Scientist: How does an antibody grip a surface where exposed hydrophobic side chains sit beside a cluster of arginines? That is the problem on the Ig-like V-type domain of rat CEACAM3.

Target: LLTIDPVPRHAAKGESVLLQVRNLPEDLRMFIWFKSVYTSQIFKIAEYSRAINYVFRGPAHSGRETVYTNGSLLLQDATEKDTGLYTLQIIYRNFKIETAHVQVSVHT

Starting antibody Fv: VH: QVQLVQSGAEVKKPGASVKVSCKAFGYTDTYYTIHWVRQAPGQGLEWVGWIFMLKPLTNYAQKFQGRVTMTRDTSISTAYMELSRLRSDDTAVYYCARFDLLFERMDIWGQGTMVTVSS VL: DIQMTQSPSSVSASVGDRVTIACRASESTGDDLNWYQQRPGKAPQLLIYAADYLASGVPSRFSGSGSGTDFTLTINSLQPEDFATYYCQQQHSGPYTFGGGTKLEIK

This is the structural model for those sequences.
Amino acid sequence: LLTIDPVPRHAAKGESVLLQVRNLPEDLRMFIWFKSVYTSQIFKIAEYSRAINYVFRGPAHSGRETVYTNGSLLLQDATEKDTGLYTLQIIYRNFKIETAHVQVSVHT
Amino acid sequence: QVQLVQSGAEVKKPGASVKVSCKAFGYTDTYYTIHWVRQAPGQGLEWVGWIFMLKPLTNYAQKFQGRVTMTRDTSISTAYMELSRLRSDDTAVYYCARFDLLFERMDIWGQGTMVTVSS
Amino acid sequence: DIQMTQSPSSVSASVGDRVTIACRASESTGDDLNWYQQRPGKAPQLLIYAADYLASGVPSRFSGSGSGTDFTLTINSLQPEDFATYYCQQQHSGPYTFGGGTKLEIK
Repeated sequence: LLTIDPVPRHAAKGESVLLQVRNLPEDLRMFIWFKSVYTSQIFKIAEYSRAINYVFRGPAHSGRETVYTNGSLLLQDATEKDTGLYTLQIIYRNFKIETAHVQVSVHT
Repeated sequence: QVQLVQSGAEVKKPGASVKVSCKAFGYTDTYYTIHWVRQAPGQGLEWVGWIFMLKPLTNYAQKFQGRVTMTRDTSISTAYMELSRLRSDDTAVYYCARFDLLFERMDIWGQGTMVTVSS
Repeated sequence: DIQMTQSPSSVSASVGDRVTIACRASESTGDDLNWYQQRPGKAPQLLIYAADYLASGVPSRFSGSGSGTDFTLTINSLQPEDFATYYCQQQHSGPYTFGGGTKLEIK
């Protein structure tokens, strides 16, 4: 079962937040991180392609995020503007789509 | 309206190099790879390698390691394949094809470039 | 490398026939198997991707099936324009190898 846990659950301004992914499917084609519950292109932080084993930045990438091939996302130097829901979208080999959401909470 | 247009036919001597171009029309992004596939006369298709258009990442079939170099110029949406130390068995039509990273398929092909290596 | 074996190497059939072409991989490819059609003198064209998905604009008389190591391309009600060579290709792991091809001859 895919899970995403923020570490820490509540971050102070300036801390790093790891959106820790466990049980990322081996049979995926791509995964995509969004800075939103919405999966519109403008919210895309990054995407991973299995075909070339590479993580690409999207339009919403701030320069403070690192996305790993295991699905996890590290946000460095968090601010209160980073608070919100983040979405991981997984596209399987059979084109089934799974989405998962995780809350980032950053307090001043 | 998406097209791949390749450079014209080439005749080369053994030991020379050839550089084939593949220009994309109707695209503005670089989120794809260009695969190169060759076909010797009367033979099947043989995968040569790919290049990612956004970053200069490449992957070559082992058979071509050391002889093939793939490059790109994103300002003109063009990929290149250079094959060096040509031999007569490199005579083939060389195709470029766009590879869709989501669907993992070669959905758009160039017209092919005939490379003849005559001894 | 994953070896792709196609059979038969050629087949003759009449317009209206049902034709089946087989592709076998030396190791599992999951569903990462594509089919291409190449008409004489033309570049290959995508027919089927991910084993059984029809590419845009491909007539419904074409279908793909299989998974793992054994795959089939089927053409129902063969048409004159289907005279071509058909190739399978695995996209599971590089090098992305092609089968040897199946030449379909129509009278």

Colleague: It must cover the greasy patches while satisfying the charges. All structures and binding outcomes here are computed, and none is measured. Binder residues carry HC or LC for heavy or light chain, unprefixed residues are the target's, and numbering is sequential along each chain. Each round modifies the incumbent, the best design so far.

Scientist: We begin with HC F52→V in CDR-H2, where the ring touches I52, Y54 and F56. What happens?

Colleague: It ranks about the same, so the starting design stays. Valine keeps only the F56 contact, suggesting that the ring's full reach is dispensable here.

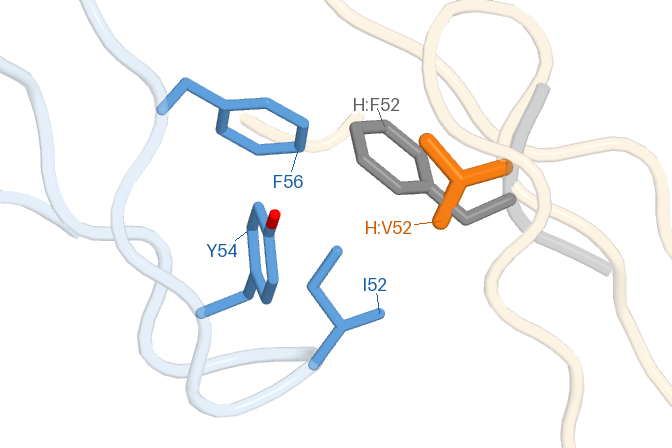
HC F52→V beside I52, Y54 and F56, with the old side chain gray, the new one orange and target residues blue. The close-ups each come from a single predicted structure, whose polar contacts are dashed; a bond that most other predictions lack is treated as absent in the text.

Scientist: In the same loop, HC L57 rests against Y54. What about HC L57→V?

Colleague: That is predicted to bind more weakly, with no reliable placement on the target. The shorter valine may fall short of the tyrosine.

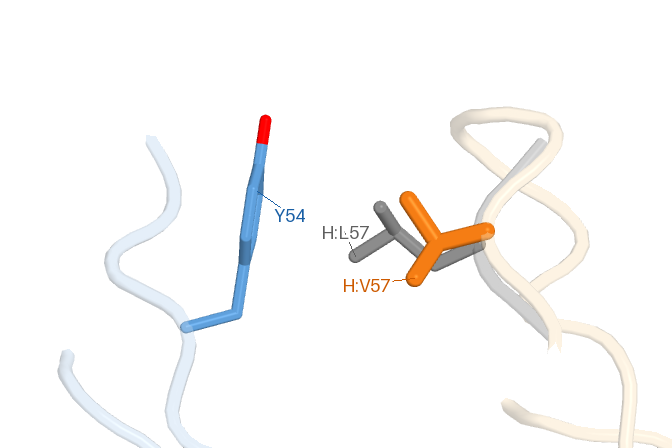
HC L57→V near Y54, laid onto the incumbent's pose.

Scientist: In CDR-H3, HC L102 touches M30 and I91, while HC E104 contacts A51 and forms salt bridges with R29 and R50. How does HC L102→G/E104→D fare?

Colleague: It ranks lower, and its contacts are uncertain. Glycine removes a side chain and loosens the backbone, while aspartate shortens the acid's reach. Either could be responsible.

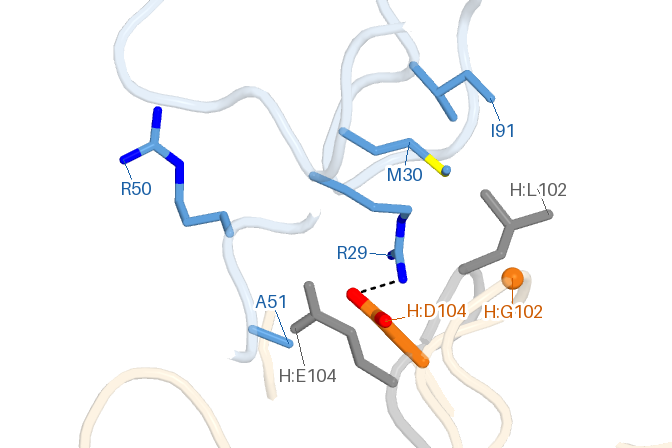
HC L102→G/E104→D with R29, M30, R50, A51 and I91.

Scientist: LC D31 in CDR-L1 has no consistent target contact. What does LC D31→N do?

Colleague: The calculation favors it, making it the incumbent. Asparagine hydrogen-bonds to the R93 backbone, although LC Y96 loses its bond to the A51 backbone. The likely advantage is that an amide can donate a hydrogen bond, which a carboxylate cannot.

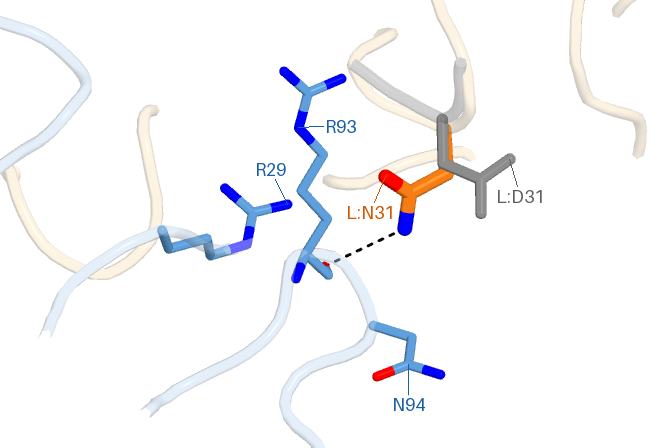
LC D31→N with R29, R93 and N94.

Scientist: LC Y53 in CDR-L2 lies against F95 and hydrogen-bonds to the N94 backbone. And LC Y53→I?

Colleague: It ranks far lower, without a dependable pose. Isoleucine is hydrophobic but offers neither a hydroxyl nor a flat ring, and either loss may matter.

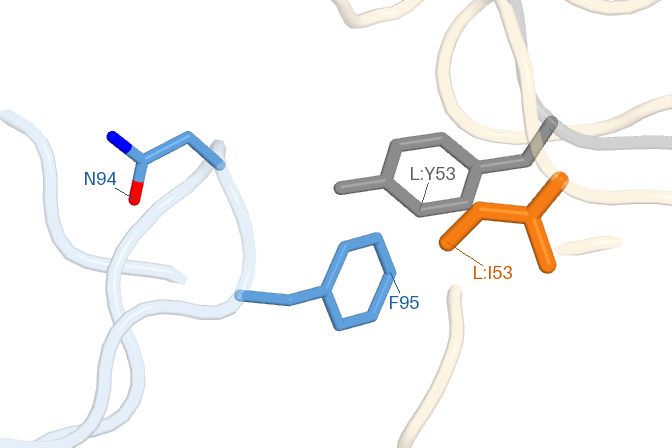
LC Y53→I beside N94 and F95.

Scientist: Back at the leucine against Y54, what comes of HC L57→A?

Colleague: Predicted binding is much weaker, and the complex is poorly defined. Together with valine, this suggests that the position needs leucine's length to reach Y54.

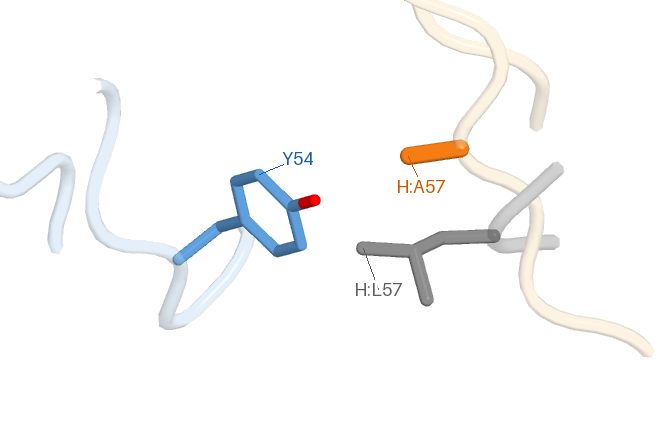
HC L57→A beside Y54.

Scientist: HC L102→K puts a charge where leucine meets M30 and I91. How does it compare?

Colleague: It is disfavored by the calculation. Lysine only grazes M30 and F95, though HC E104 gains packing against R29. A positive charge is probably unwelcome so near that arginine.

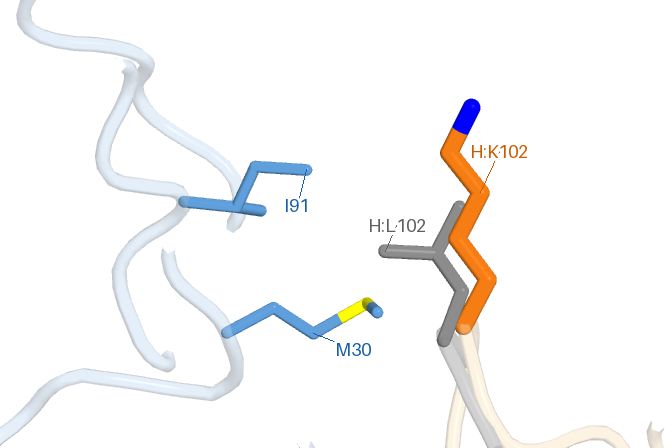
HC L102→K with M30 and I91.

Scientist: Its neighbor HC L101 nestles against I52 and F56. What about HC L101→V?

Colleague: That ranks much lower, and no clear binding arrangement emerges. Valine is shorter and branches nearer the backbone, so it may leave a gap.

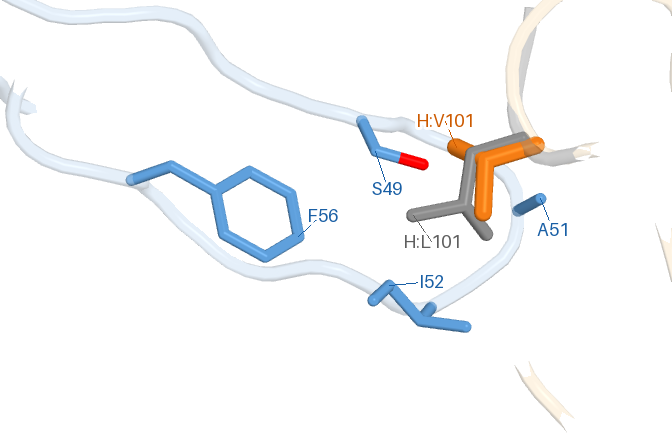
HC L101→V among S49, A51, I52 and F56.

Scientist: LC Y96 in CDR-L3 now just brushes A51. What follows from LC Y96→N?

Colleague: The calculation strongly disfavors it and cannot place the antibody with confidence. So faint a contact doesn't explain that, but the ring might support neighboring loops.

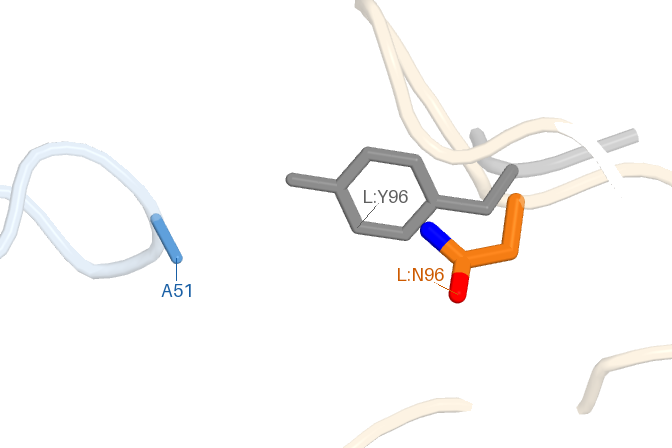
LC Y96→N near A51.

Scientist: HC L101→F swaps the leucine at I52 and F56 for an aromatic ring. Where does it rank?

Colleague: Far below the incumbent, with its geometry unresolved. Since both smaller and larger hydrophobic residues lose, this spot appears to select for shape.

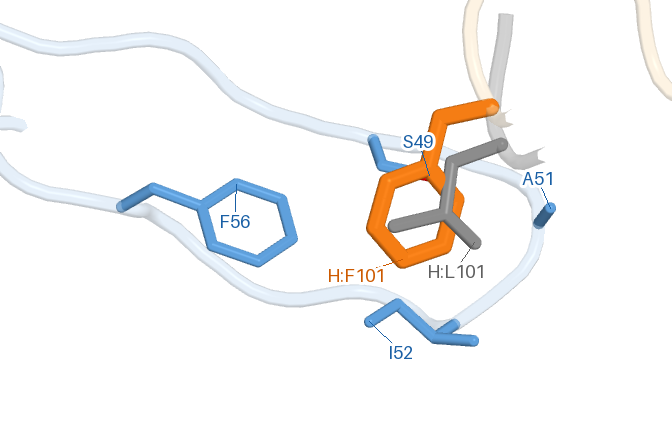
HC L101→F among S49, A51, I52 and F56.

Scientist: And LC Y96→W, replacing the tyrosine that skims A51?

Colleague: It is predicted to bind much more weakly, again without a trustworthy pose. Aromatic character alone seems insufficient. Tyrosine may fit a space that asparagine underfills and tryptophan crowds.

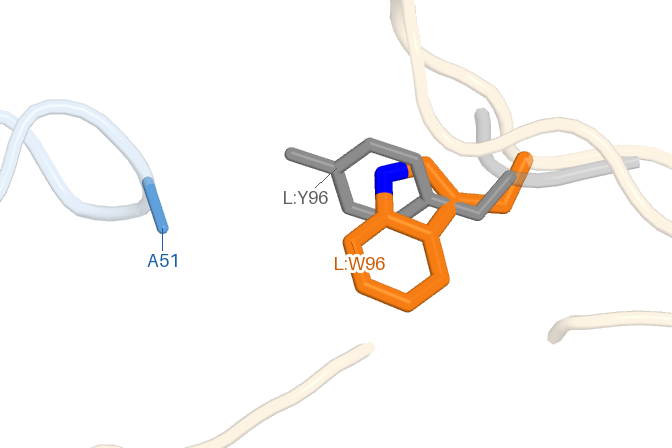
LC Y96→W near A51, laid onto the incumbent's pose.

Scientist: HC L102→D brings an acid to the position touching M30 and I91. What is the result?

Colleague: Essentially a tie, so the incumbent keeps leucine. The pose shifts, and the backbones of HC D102 and HC L101 hydrogen-bond to R29. HC E104 trades its R29 salt bridge for packing, HC K55 gains the F56 contact that HC L101 loses, and HC F52 leaves Y54. Gains seem to offset losses, and this basic neighborhood may accept an acid more readily than lysine.

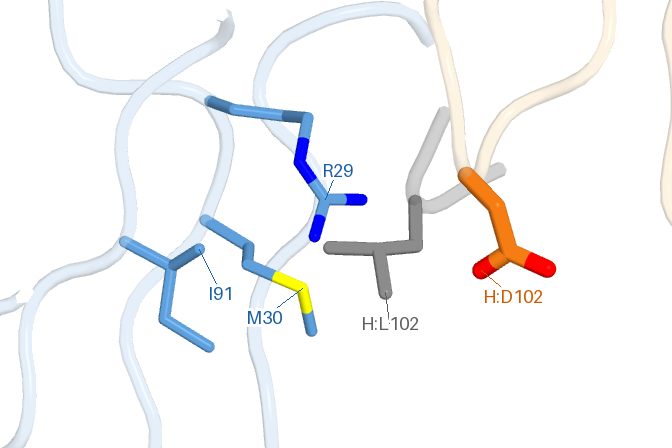
HC L102→D with R29, M30 and I91.

Scientist: Neither HC M106 in CDR-H3 nor LC G30 in CDR-L1 steadily touches the target. What about HC M106→S/LC G30→K?

Colleague: The pair is predicted to bind much more tightly, and both join the incumbent. LC K30 forms a salt bridge with D27 and lies against R93, despite their like charges. LC N31 gains a hydrogen bond to R29, and HC E104 settles against R29 and R50. HC S106 makes no steady contact but might alter its loop, so neither mutation can take sole credit.

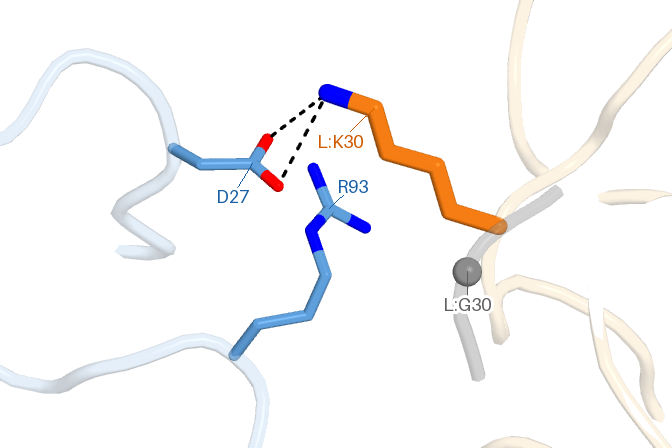
LC G30→K with D27 and R93.

Scientist: HC F52→L revisits the ring spanning I52, Y54 and F56. How does leucine do?

Colleague: It ranks far lower. Leucine touches all three, but HC F99 loses A51, and HC E104 loses its packing against R29 and R50. Valine was tolerated in an earlier background, so ring loss alone is a poor explanation. Leucine's shape may disturb how CDR-H3 sits.

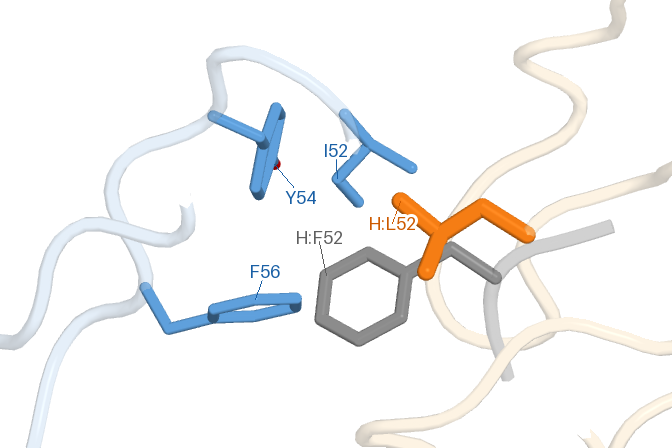
HC F52→L beside I52, Y54 and F56.

Scientist: The framework residue LC Y49 also contacts F95. What happens with LC Y49→M?

Colleague: Expected binding is much weaker, and the placement becomes uncertain. Flexible methionine is probably a poor substitute for a rigid ring against F95.

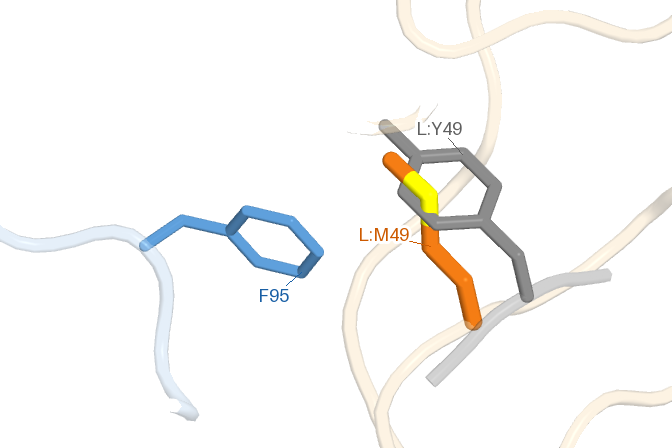
LC Y49→M beside F95.

Scientist: HC Y31 in CDR-H1 leans on F56. And HC Y31→E?

Colleague: It ranks higher and becomes the incumbent. Glutamate keeps the F56 contact and adds a salt bridge with K44, which plausibly outweighs repulsion from nearby E47. Elsewhere, LC N31 gains a hydrogen bond to R93, LC K30 loses D27, and the LC Q91 backbone loses a bond to R50.

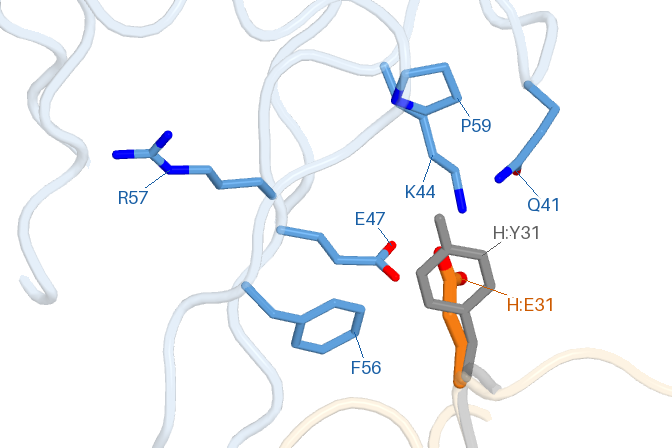
HC Y31→E with Q41, K44, E47, F56, R57 and P59.

Scientist: HC W50 in CDR-H2 presses against I52. What does HC W50→Q give?

Colleague: A design strongly disfavored by the calculation, with no well-defined pose. Smaller, polar glutamine presumably cannot cover I52 as the broad indole does.

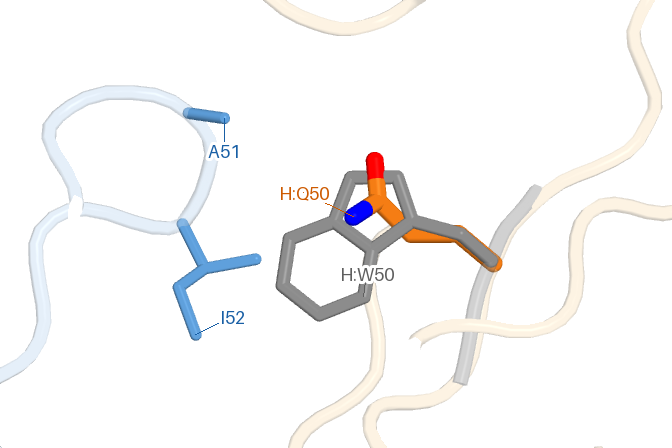
HC W50→Q near A51 and I52, laid onto the incumbent's pose.

Scientist: Which design comes out best overall?

Colleague: The one carrying HC Y31→E/M106→S and LC G30→K/D31→N. It ranks far above the start, and its interface is confidently predicted.

Its sequence: VH: QVQLVQSGAEVKKPGASVKVSCKAFGYTDTEYTIHWVRQAPGQGLEWVGWIFMLKPLTNYAQKFQGRVTMTRDTSISTAYMELSRLRSDDTAVYYCARFDLLFERSDIWGQGTMVTVSS VL: DIQMTQSPSSVSASVGDRVTIACRASESTKNDLNWYQQRPGKAPQLLIYAADYLASGVPSRFSGSGSGTDFTLTINSLQPEDFATYYCQQQHSGPYTFGGGTKLEIK

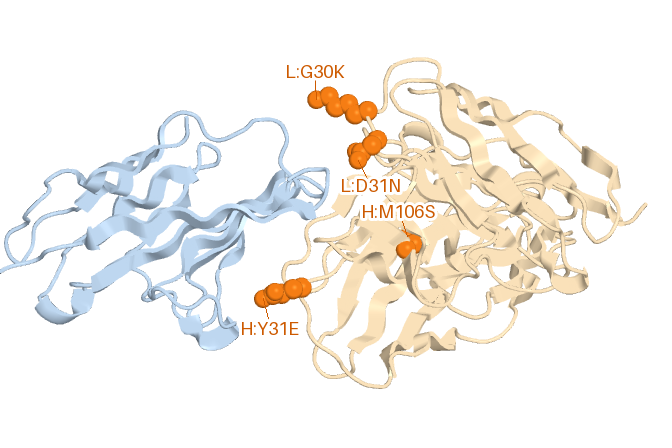
The final complex, with the target pale blue, the binder pale orange and side chains that differ from the start as orange spheres.

Scientist: So what does this target want from a binder?

Colleague: The predictions favor closely fitted hydrophobic cover for I52, Y54 and F56, supplied by HC W50, HC F52, HC L57 and HC L101. Around F95 they favor the aromatic rings of LC Y49 and LC Y53, and they prefer tyrosine at LC 96 despite its slight contact.

The acids HC E104 and LC D32 pair with the cluster of R29, R50 and R93, though neither is varied alone. Polar partners at the edges are favored too: an amide at LC 31 for R93, and an acid at HC 31 for K44. LC K30 and HC S106 are supported only as a pair, and the D27 salt bridge does not persist.

The calculations argue against shortening HC L57, resizing HC L101, placing leucine at HC 52 or lysine at HC 102, and removing the rings of HC W50, LC Y49 or LC Y53.